The surface this binder covers on its target, a DUF1573 domain-containing protein from Winogradskyella sp., has two parts: a long, largely hydrophobic helical stretch near the N-terminus, and a neighbouring patch of strands and loops. The binder is a three-helix miniprotein of 76 residues. Every structure and binding outcome described here is computed, and none has been measured.

Target sequence: MINGISSIMTSTNLLKRILRINIYIFSILYAITSCNSIDKYVSTIKINKDINLGIININDTVEKTLFIKNMSSVKLKINSIASSCECTLISFDNSLIKKNDSAYIRFQYIPESRGKFTKQIIIDANTKDPFTSINLTGEVY

Starting binder sequence: SYYDDALRKYEDLFEKNFDVAEIMERVRNRLLMHKEMLLDVVENGSPAQRRIAEELLVINQVALDEIDEYLEKARQ

Predicted structure:
Amino acid sequence: MINGISSIMTSTNLLKRILRINIYIFSILYAITSCNSIDKYVSTIKINKDINLGIININDTVEKTLFIKNMSSVKLKINSIASSCECTLISFDNSLIKKNDSAYIRFQYIPESRGKFTKQIIIDANTKDPFTSINLTGEVY
Amino acid sequence: SYYDDALRKYEDLFEKNFDVAEIMERVRNRLLMHKEMLLDVVENGSPAQRRIAEELLVINQVALDEIDEYLEKARQ
Repeated sequence: MINGISSIMTSTNLLKRILRINIYIFSILYAITSCNSIDKYVSTIKINKDINLGIININDTVEKTLFIKNMSSVKLKINSIASSCECTLISFDNSLIKKNDSAYIRFQYIPESRGKFTKQIIIDANTKDPFTSINLTGEVY
Repeated sequence: SYYDDALRKYEDLFEKNFDVAEIMERVRNRLLMHKEMLLDVVENGSPAQRRIAEELLVINQVALDEIDEYLEKARQ
């Protein structure tokens, strides 16, 4: 019988371990630096996290522009944007944002099935939260 | 706590069908930011802070290497 020496991790188990390491390191960094190192690297943002696309036709493409505002003296750096929906296209053209400035995020939603939907966009930026998630909701007829 | 709340956020994202590779890429960017912060502590911190940061750098690099291995295999 082959035992657990061949510790093959599934992708989900590997992801969970990596996430725990990420959170662990940030927590200790926060504790040992008393915010001084964090103030140098971490931005605070304002963004509408709940976007209702309304009722849309399955043959339509819906385009939306969101704005993310930097509320901090640390320049905001948007590294990437991902979505939970294969039918969503994301673009943005500004990755460095000064205090009180905003960057746009433009996305397309292309429906693939009828009915109510809930999808998410993840914004990867130099913010305290590991992921900024935006909920996209609506109904396709 | 921050730790527990953050874990719930990651679990919620996973339940909403985000691709594992895409989440790994985002976590990779976070670990790179942590690496920069840890290196700053090594250079500018107290001896106690430096020792902690050096240990964390090892753990952080292992995680980065595992992510890179996973992402390379996922592209094949």

All three binder helices meet the target's helical stretch, while the first two and the loop between them also reach the strand patch. Each candidate carries a few replacements in the binder and is compared with the template, the best design up to that point.

When introduced into the starting binder, p.Val20Gly + p.Leu56Lys + p.Asn60Met greatly impairs predicted binding. The model cannot place this candidate reliably, so only the old contacts can guide us. Binder Val20 lies against target Leu15, Leu56 against target Tyr24 and Ile28, and Asn60 against target Ile25. Glycine removes a side chain and tends to loosen a helix, and lysine brings charge to a greasy surface; either could be responsible.

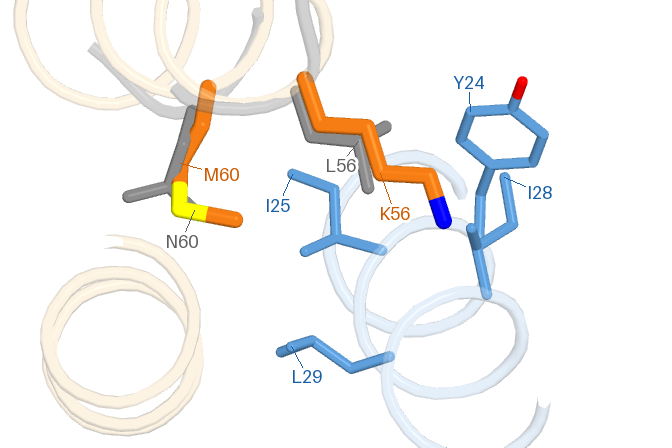
Binder p.Leu56Lys and p.Asn60Met, laid onto the earlier pose near target Tyr24, Ile25, Ile28 and Leu29, with old side chains gray, new ones orange and target residues blue. The close-ups each come from a single predicted structure, whose polar contacts are dashed; the text goes by what most predictions agree on, which may be fewer bonds.

The p.Leu13Ser + p.Phe18Val change seems to hurt predicted binding. In the template, Leu13 of the first helix covers target Ile122 and Phe131, and Phe18 in the loop spans target Ala82, Ser83, Ser84 and Ile122. Neither smaller residue keeps a lasting contact. The pose shifts and the first helix loses contacts with target Leu19 and Ile23, suggesting that this pair helps seat the binder.

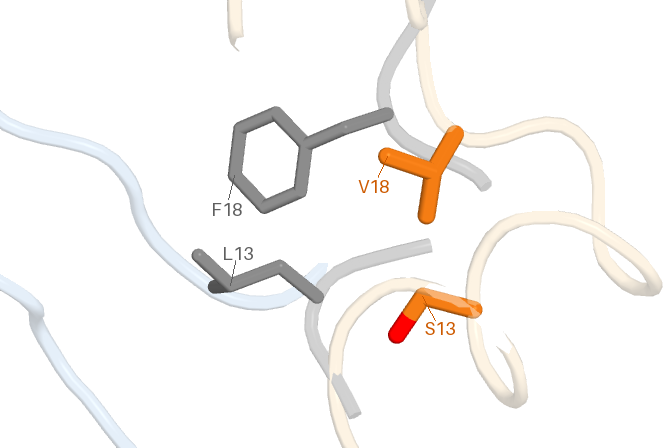
Binder p.Phe18Val and p.Leu13Ser, with the old binder laid onto the new pose and no target residue near enough to draw.

Applying p.Tyr10His + p.Phe18Leu + p.Ile52Gln yields a binder predicted to be looser. Binder Tyr10 bridges both parts of the site, touching target Leu19, Ile23, Pro130 and Phe131 and hydrogen bonding to target Asn22. Histidine keeps only Leu19 and Phe131. Leucine at 18 merely grazes target Ala82 and Ser83, while glutamine at 52 still meets target Ile32 as isoleucine did. Losing the large rings is the likelier cost.

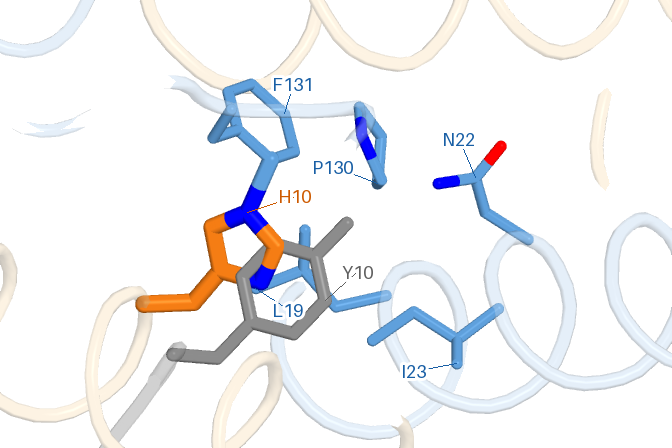
Binder p.Tyr10His beside target Leu19, Asn22, Ile23, Pro130 and Phe131.

After p.Tyr10Ser + p.Asp40Gln + p.Gln49Met, computed binding is reduced. Serine has a hydroxyl but none of tyrosine's reach, and retains only target Leu19. Neutral Gln40 gives up the salt bridge to target Lys40 and rests on target Tyr41. Met49 has no amide to continue the hydrogen bond to the backbone of target Ile32. All three lose something, so the blame cannot be divided.

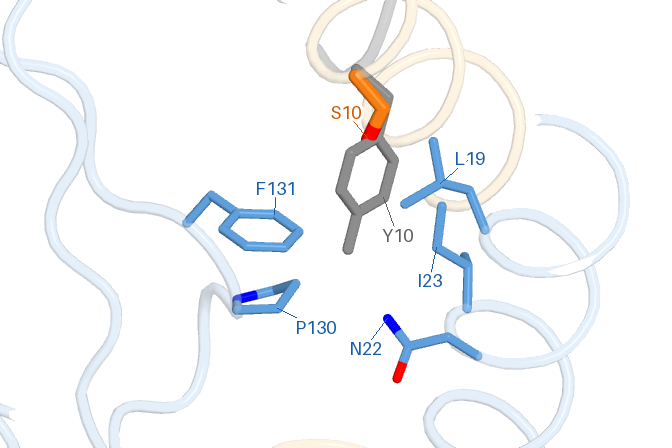
Binder p.Tyr10Ser with target Leu19, Asn22, Ile23, Pro130 and Phe131.

With p.Ala6Gln + p.Leu56Phe, essentially no change in binding is predicted. Binder position 6 trades its contact with target Ile23 for a hydrogen bond to target Asp129. Phenylalanine at 56, in the third helix, covers the same target Tyr24 and Ile28 as leucine, so the extra bulk appears to buy nothing. The template stays.

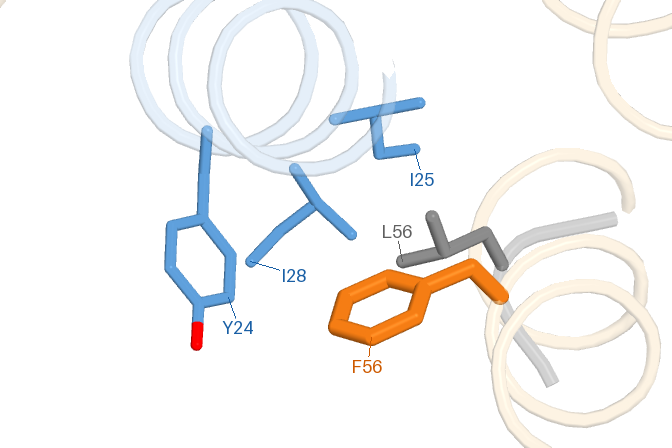
Binder p.Leu56Phe against target Tyr24, Ile25 and Ile28.

Introduced together, p.Leu13Met + p.Glu22Lys + p.His34Gln impair modelled binding. Methionine preserves the contacts with target Ile122 and Phe131. Glutamine at 34, in the second helix, still hydrogen bonds to target Asn22 and adds a bond to its backbone, but no longer reaches target Leu29. Binder Glu22 only brushes target Ala82, and lysine holds nothing. Nearby, binder Phe18 lets go of target Ala82 and Ser83, which may be the more important loss.

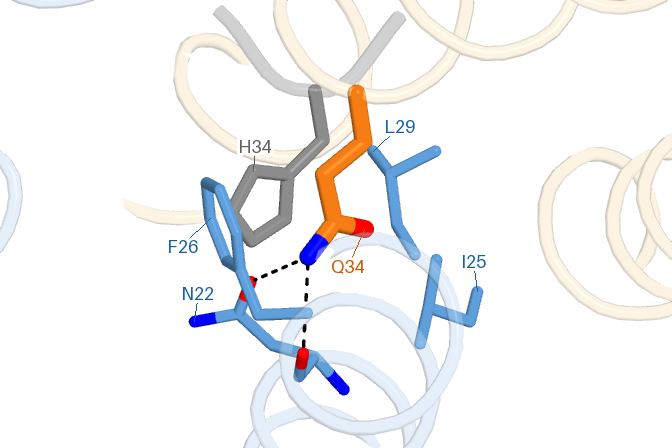
Binder p.His34Gln among target Asn22, Ile25, Phe26 and Leu29.

The p.Val27Ala + p.Leu56Phe change seems to do little to predicted binding. Binder Val27 sits against target Ile18, Leu19 and Asn22, whereas alanine is left with a backbone hydrogen bond to Asn22. The binder's Ile23 picks up target Leu19, perhaps compensating. Phe56 again reproduces leucine's contacts.

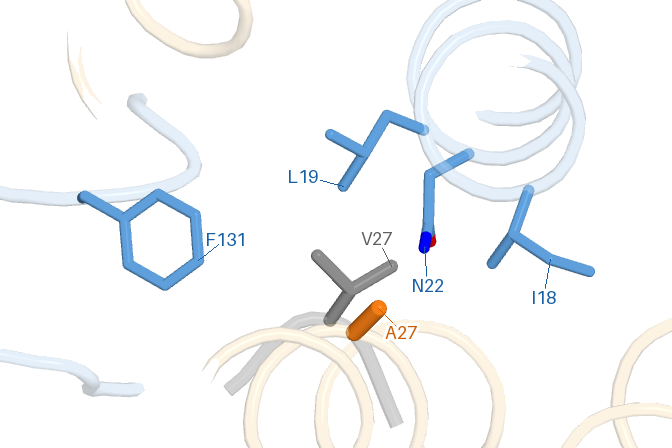
Binder p.Val27Ala near target Ile18, Leu19, Asn22 and Phe131.

Applied to the template, p.Asn17Lys + p.Leu31Gln yields a binder expected to be roughly equivalent. Binder loop position 17 has no persistent partner with either side chain. Gln31 lies against target Asn22 as leucine did and adds a hydrogen bond. That may bring little because a buried amide must first give up its bonds to water.

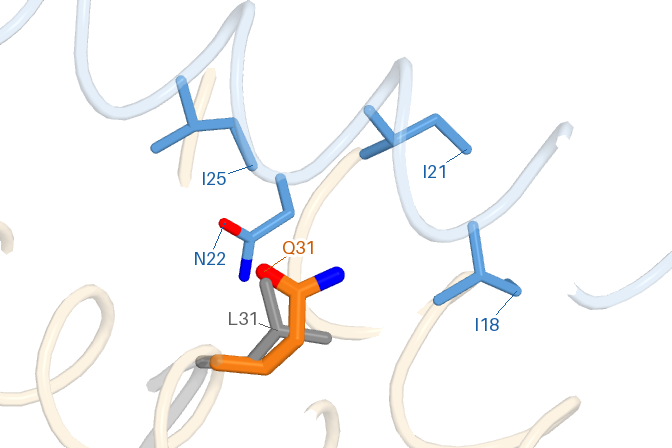
Binder p.Leu31Gln with target Ile18, Ile21, Asn22 and Ile25.

Following p.Val27Leu + p.His34Gln, computed binding is about unchanged. Leucine keeps valine's partners and extends to target Phe131. Glutamine again bonds to both side chain and backbone of target Asn22, while losing target Phe26 and Leu29. Since Gln34 is tolerated here, its earlier poor showing may owe more to p.Leu13Met or p.Glu22Lys, unless Leu27 is masking a cost.

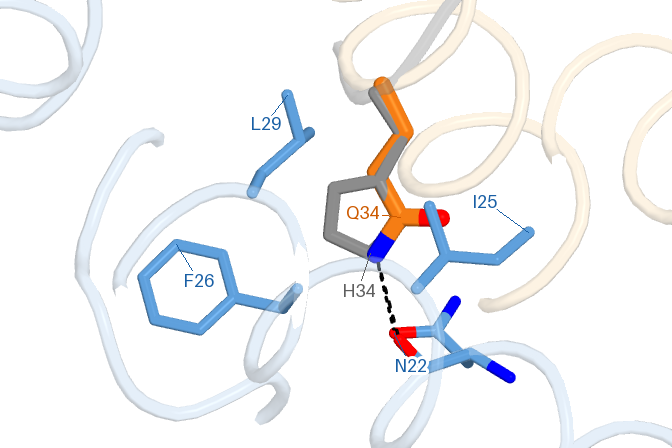
Binder p.His34Gln beside target Asn22, Ile25, Phe26 and Leu29.

The set p.Tyr3Leu + p.Glu22Lys + p.Glu36Tyr gives a worse predicted binder. Binder Tyr3 lies across target Arg20 and Ile23, and leucine keeps only Ile23. Tyrosine at 36 makes scant contact with target Tyr41, which glutamate had rested against. Lys22 again finds no partner; it has now appeared in two weaker candidates, though never alone.

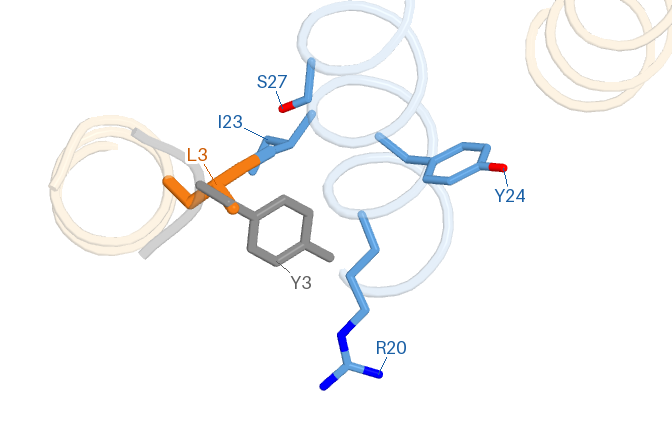
Binder p.Tyr3Leu near target Arg20, Ile23, Tyr24 and Ser27.

When introduced, p.Leu31Met + p.Leu56Val has no appreciable effect on predicted binding. Flexible Met31 adds target Ile21 to the existing contact with target Asn22. Val56 keeps target Ile28 and exchanges target Tyr24 for Ile25. Binder position 56 thus seems to accept hydrophobic side chains of quite different sizes.

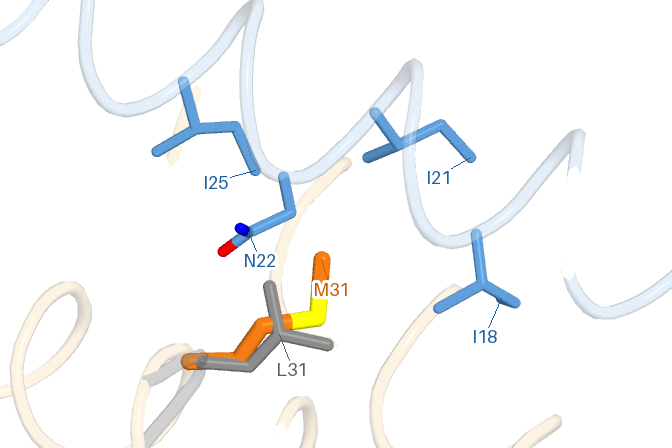
Binder p.Leu31Met against target Ile18, Ile21, Asn22 and Ile25.

The p.Tyr10Gln + p.Met33Lys + p.Leu56Phe change seems to hurt predicted binding severely. No trustworthy complex emerges, so the new contacts are unknown. Phe56 has been tolerated twice, which points toward the other replacements. Glutamine removes the bridging ring of binder Tyr10, and lysine puts a charge where binder Met33 rests on target Asn126.

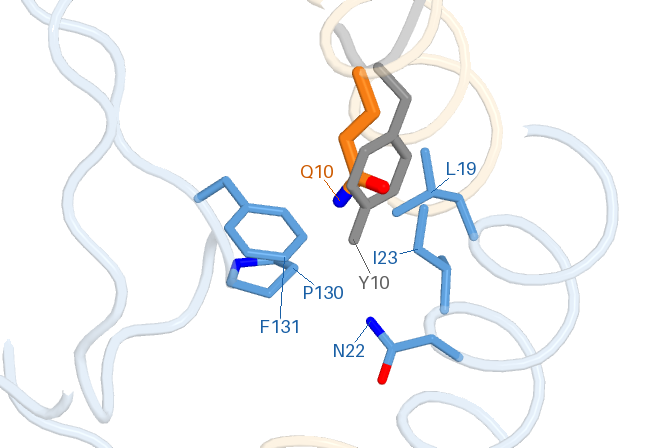
Binder p.Tyr10Gln with target Leu19, Asn22, Ile23, Pro130 and Phe131.

Applying p.Tyr10Leu + p.Phe14Trp + p.Lys16Arg yields a looser binder in the model. Leu10 touches target Leu15 and Leu19 but loses Asn22, Ile23, Pro130 and Phe131, so hydrophobicity alone does not appear to replace tyrosine. Bulky Trp14 leaves target Leu15, the phenylalanine's partner, and only skims target Thr12. Arg16 adds a hydrogen bond to the existing contact with target Gln120, evidently too little to compensate.

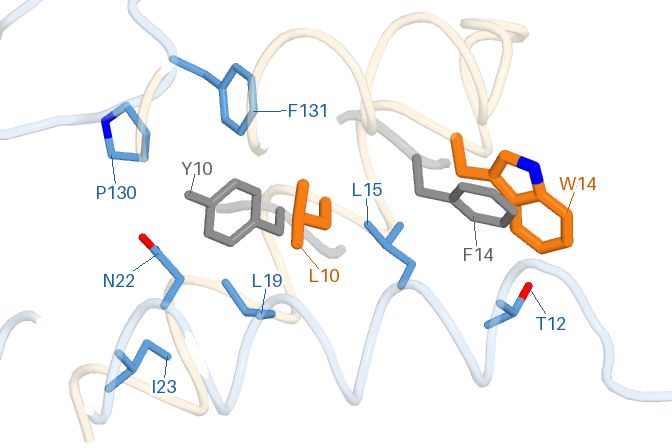
Binder p.Tyr10Leu and p.Phe14Trp near target Thr12, Leu15, Leu19, Asn22, Ile23, Pro130 and Phe131.

After p.Leu7Phe + p.Arg26Phe + p.His34Tyr, computed binding is improved. Binder Arg26, in the second helix, had hydrogen bonded to target Ser80 and the Ile81 backbone. Phenylalanine forfeits those bonds but lies against both residues, keeps target Ala82, Asp124 and Phe131, and adds target Ile122 and Ile123. A ring plausibly suits this largely nonpolar patch better than a charged group.

Meanwhile, Phe7 adds target Arg20 to leucine's contact with target Ile23. Tyr34 keeps the hydrogen bond to target Asn22 and the contacts with target Ile25 and Phe26. No replacement can be credited alone, and all three pass into the new template.

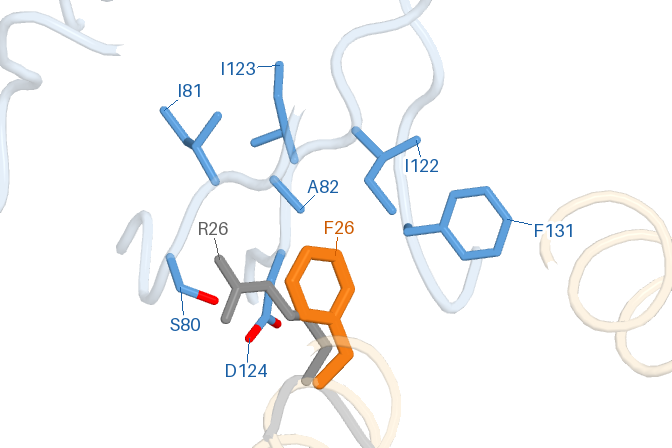
Binder p.Arg26Phe over target Ser80, Ile81, Ala82, Ile122, Ile123, Asp124 and Phe131.

With p.Phe7Ile + p.Met37Trp + p.Ile67Trp, the prediction is a worse binder. Ile7 gives up target Arg20. Trp37 keeps target Leu29 and Tyr41, swapping Ile38 for Phe26 and Val42, and Trp67 spreads from target Ile18 onto Leu14 and Leu15. Yet binder Val20 loses target Leu15 and binder Met24 loses target Leu14, so the added bulk may be displacing established contacts. The template is retained.

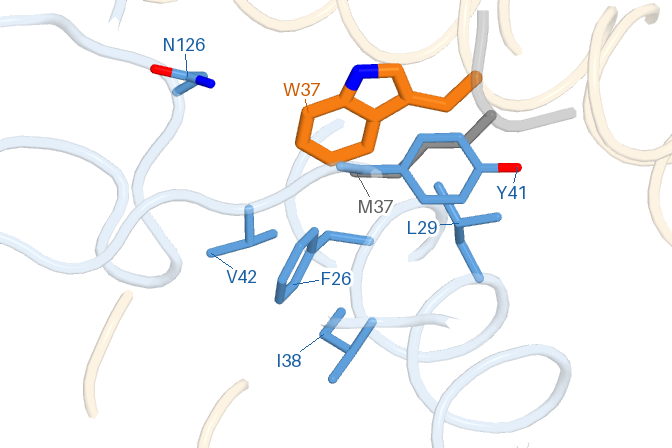
Binder p.Met37Trp among target Phe26, Leu29, Ile38, Tyr41, Val42 and Asn126.

Introduced into the template, p.Tyr3Lys + p.Ile23Val greatly impairs modelled binding. Lys3 no longer holds the target's Ile23, and neighbouring binder Ala6 loses it too. The binder's own position 23 still meets target Leu15 as valine. Lysine is a poor match for a hydrophobic surface beside target Arg20, but these modest contact changes do not fully explain so large a drop.

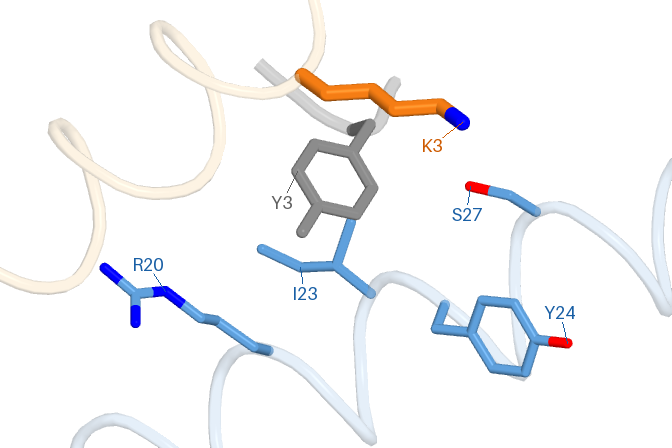
Binder p.Tyr3Lys near target Arg20, Ile23, Tyr24 and Ser27.

The p.Phe14Met + p.Glu22Ile change seems to help predicted binding. In the current template, binder Phe14 touches target Leu15, Lys16 and Leu19; methionine keeps the first two. Ile22 rests on target Ala82 as glutamate did. The contacts show no gain to account for the result, though an uncharged side chain may sit more comfortably against alanine, close to binder Phe18 and Phe26. Both replacements are carried forward.

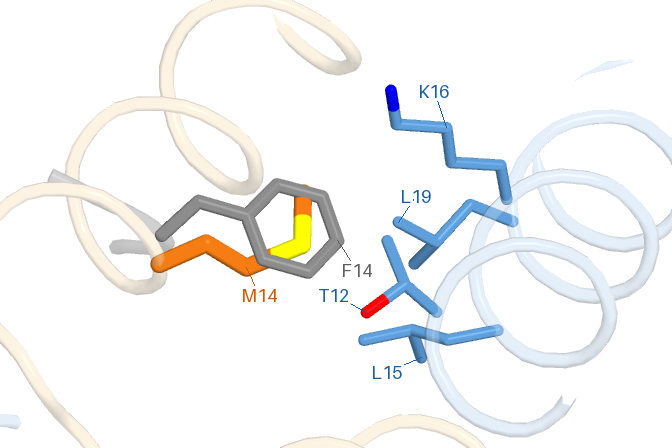
Binder p.Phe14Met beside target Thr12, Leu15, Lys16 and Leu19.

Applied to this template, p.Phe18Pro + p.Met33Arg yields a binder predicted to be looser. Proline abandons the ring's contacts with target Ala82, Ser83, Ser84 and Ile122, and constrains the loop. Arg33 leaves target Asn126 to touch target Asn79 and form a salt bridge with target Asp124. Binder Asn29 loses those same partners, so the new bridge looks like an exchange more than a gain.

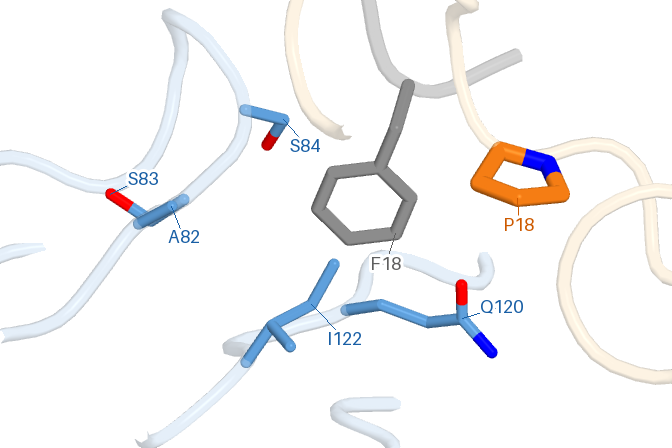
Binder p.Phe18Pro near target Ala82, Ser83, Ser84, Gln120 and Ile122.

The best design overall therefore carries p.Leu7Phe + p.Phe14Met + p.Glu22Ile + p.Arg26Phe + p.His34Tyr. It is predicted to bind far better than the start, with a confidently modelled interface.

Final binder sequence: SYYDDAFRKYEDLMEKNFDVAIIMEFVRNRLLMYKEMLLDVVENGSPAQRRIAEELLVINQVALDEIDEYLEKARQ

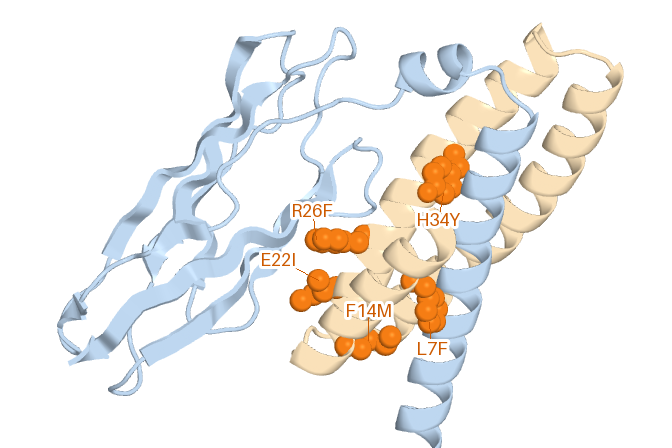
The whole final complex, with the target pale blue, the binder pale orange and side chains that differ from the start as orange spheres.

What the predictions favor is hydrophobic coverage of both parts of the site, bearing in mind that no replacement was tested singly. On the strand patch, that means phenylalanines at binder 18 and 26, supported by Leu13 and Ile22, around target Ala82, Ile122 and Phe131. Binder Tyr10 ties this patch to target Leu19. Along the target helix, the predictions favor aromatics at binder 3 and 7 over target Ile23, medium-sized hydrophobic residues at 14, 20, 23 and 24 around target Leu15, and a ring at 34 that can hydrogen bond to target Asn22.

The best model also keeps polar links from binder Asn29 to target Asp124, from binder Arg30 to the backbone of target Thr127 through Asp129, and from binder Asp40 to target Lys40. Binder positions 27, 31 and 56 appear forgiving, with 56 tolerating leucine, valine or phenylalanine. The predictions argue against replacing Tyr3, Tyr10 or Phe18 with non-aromatic or smaller residues, against positive charge at binder 3, 22, 33 or 56, and against tryptophan at 14, 37 or 67. Extra hydrogen bonds or bulk show no predicted benefit when they come at the expense of existing packing.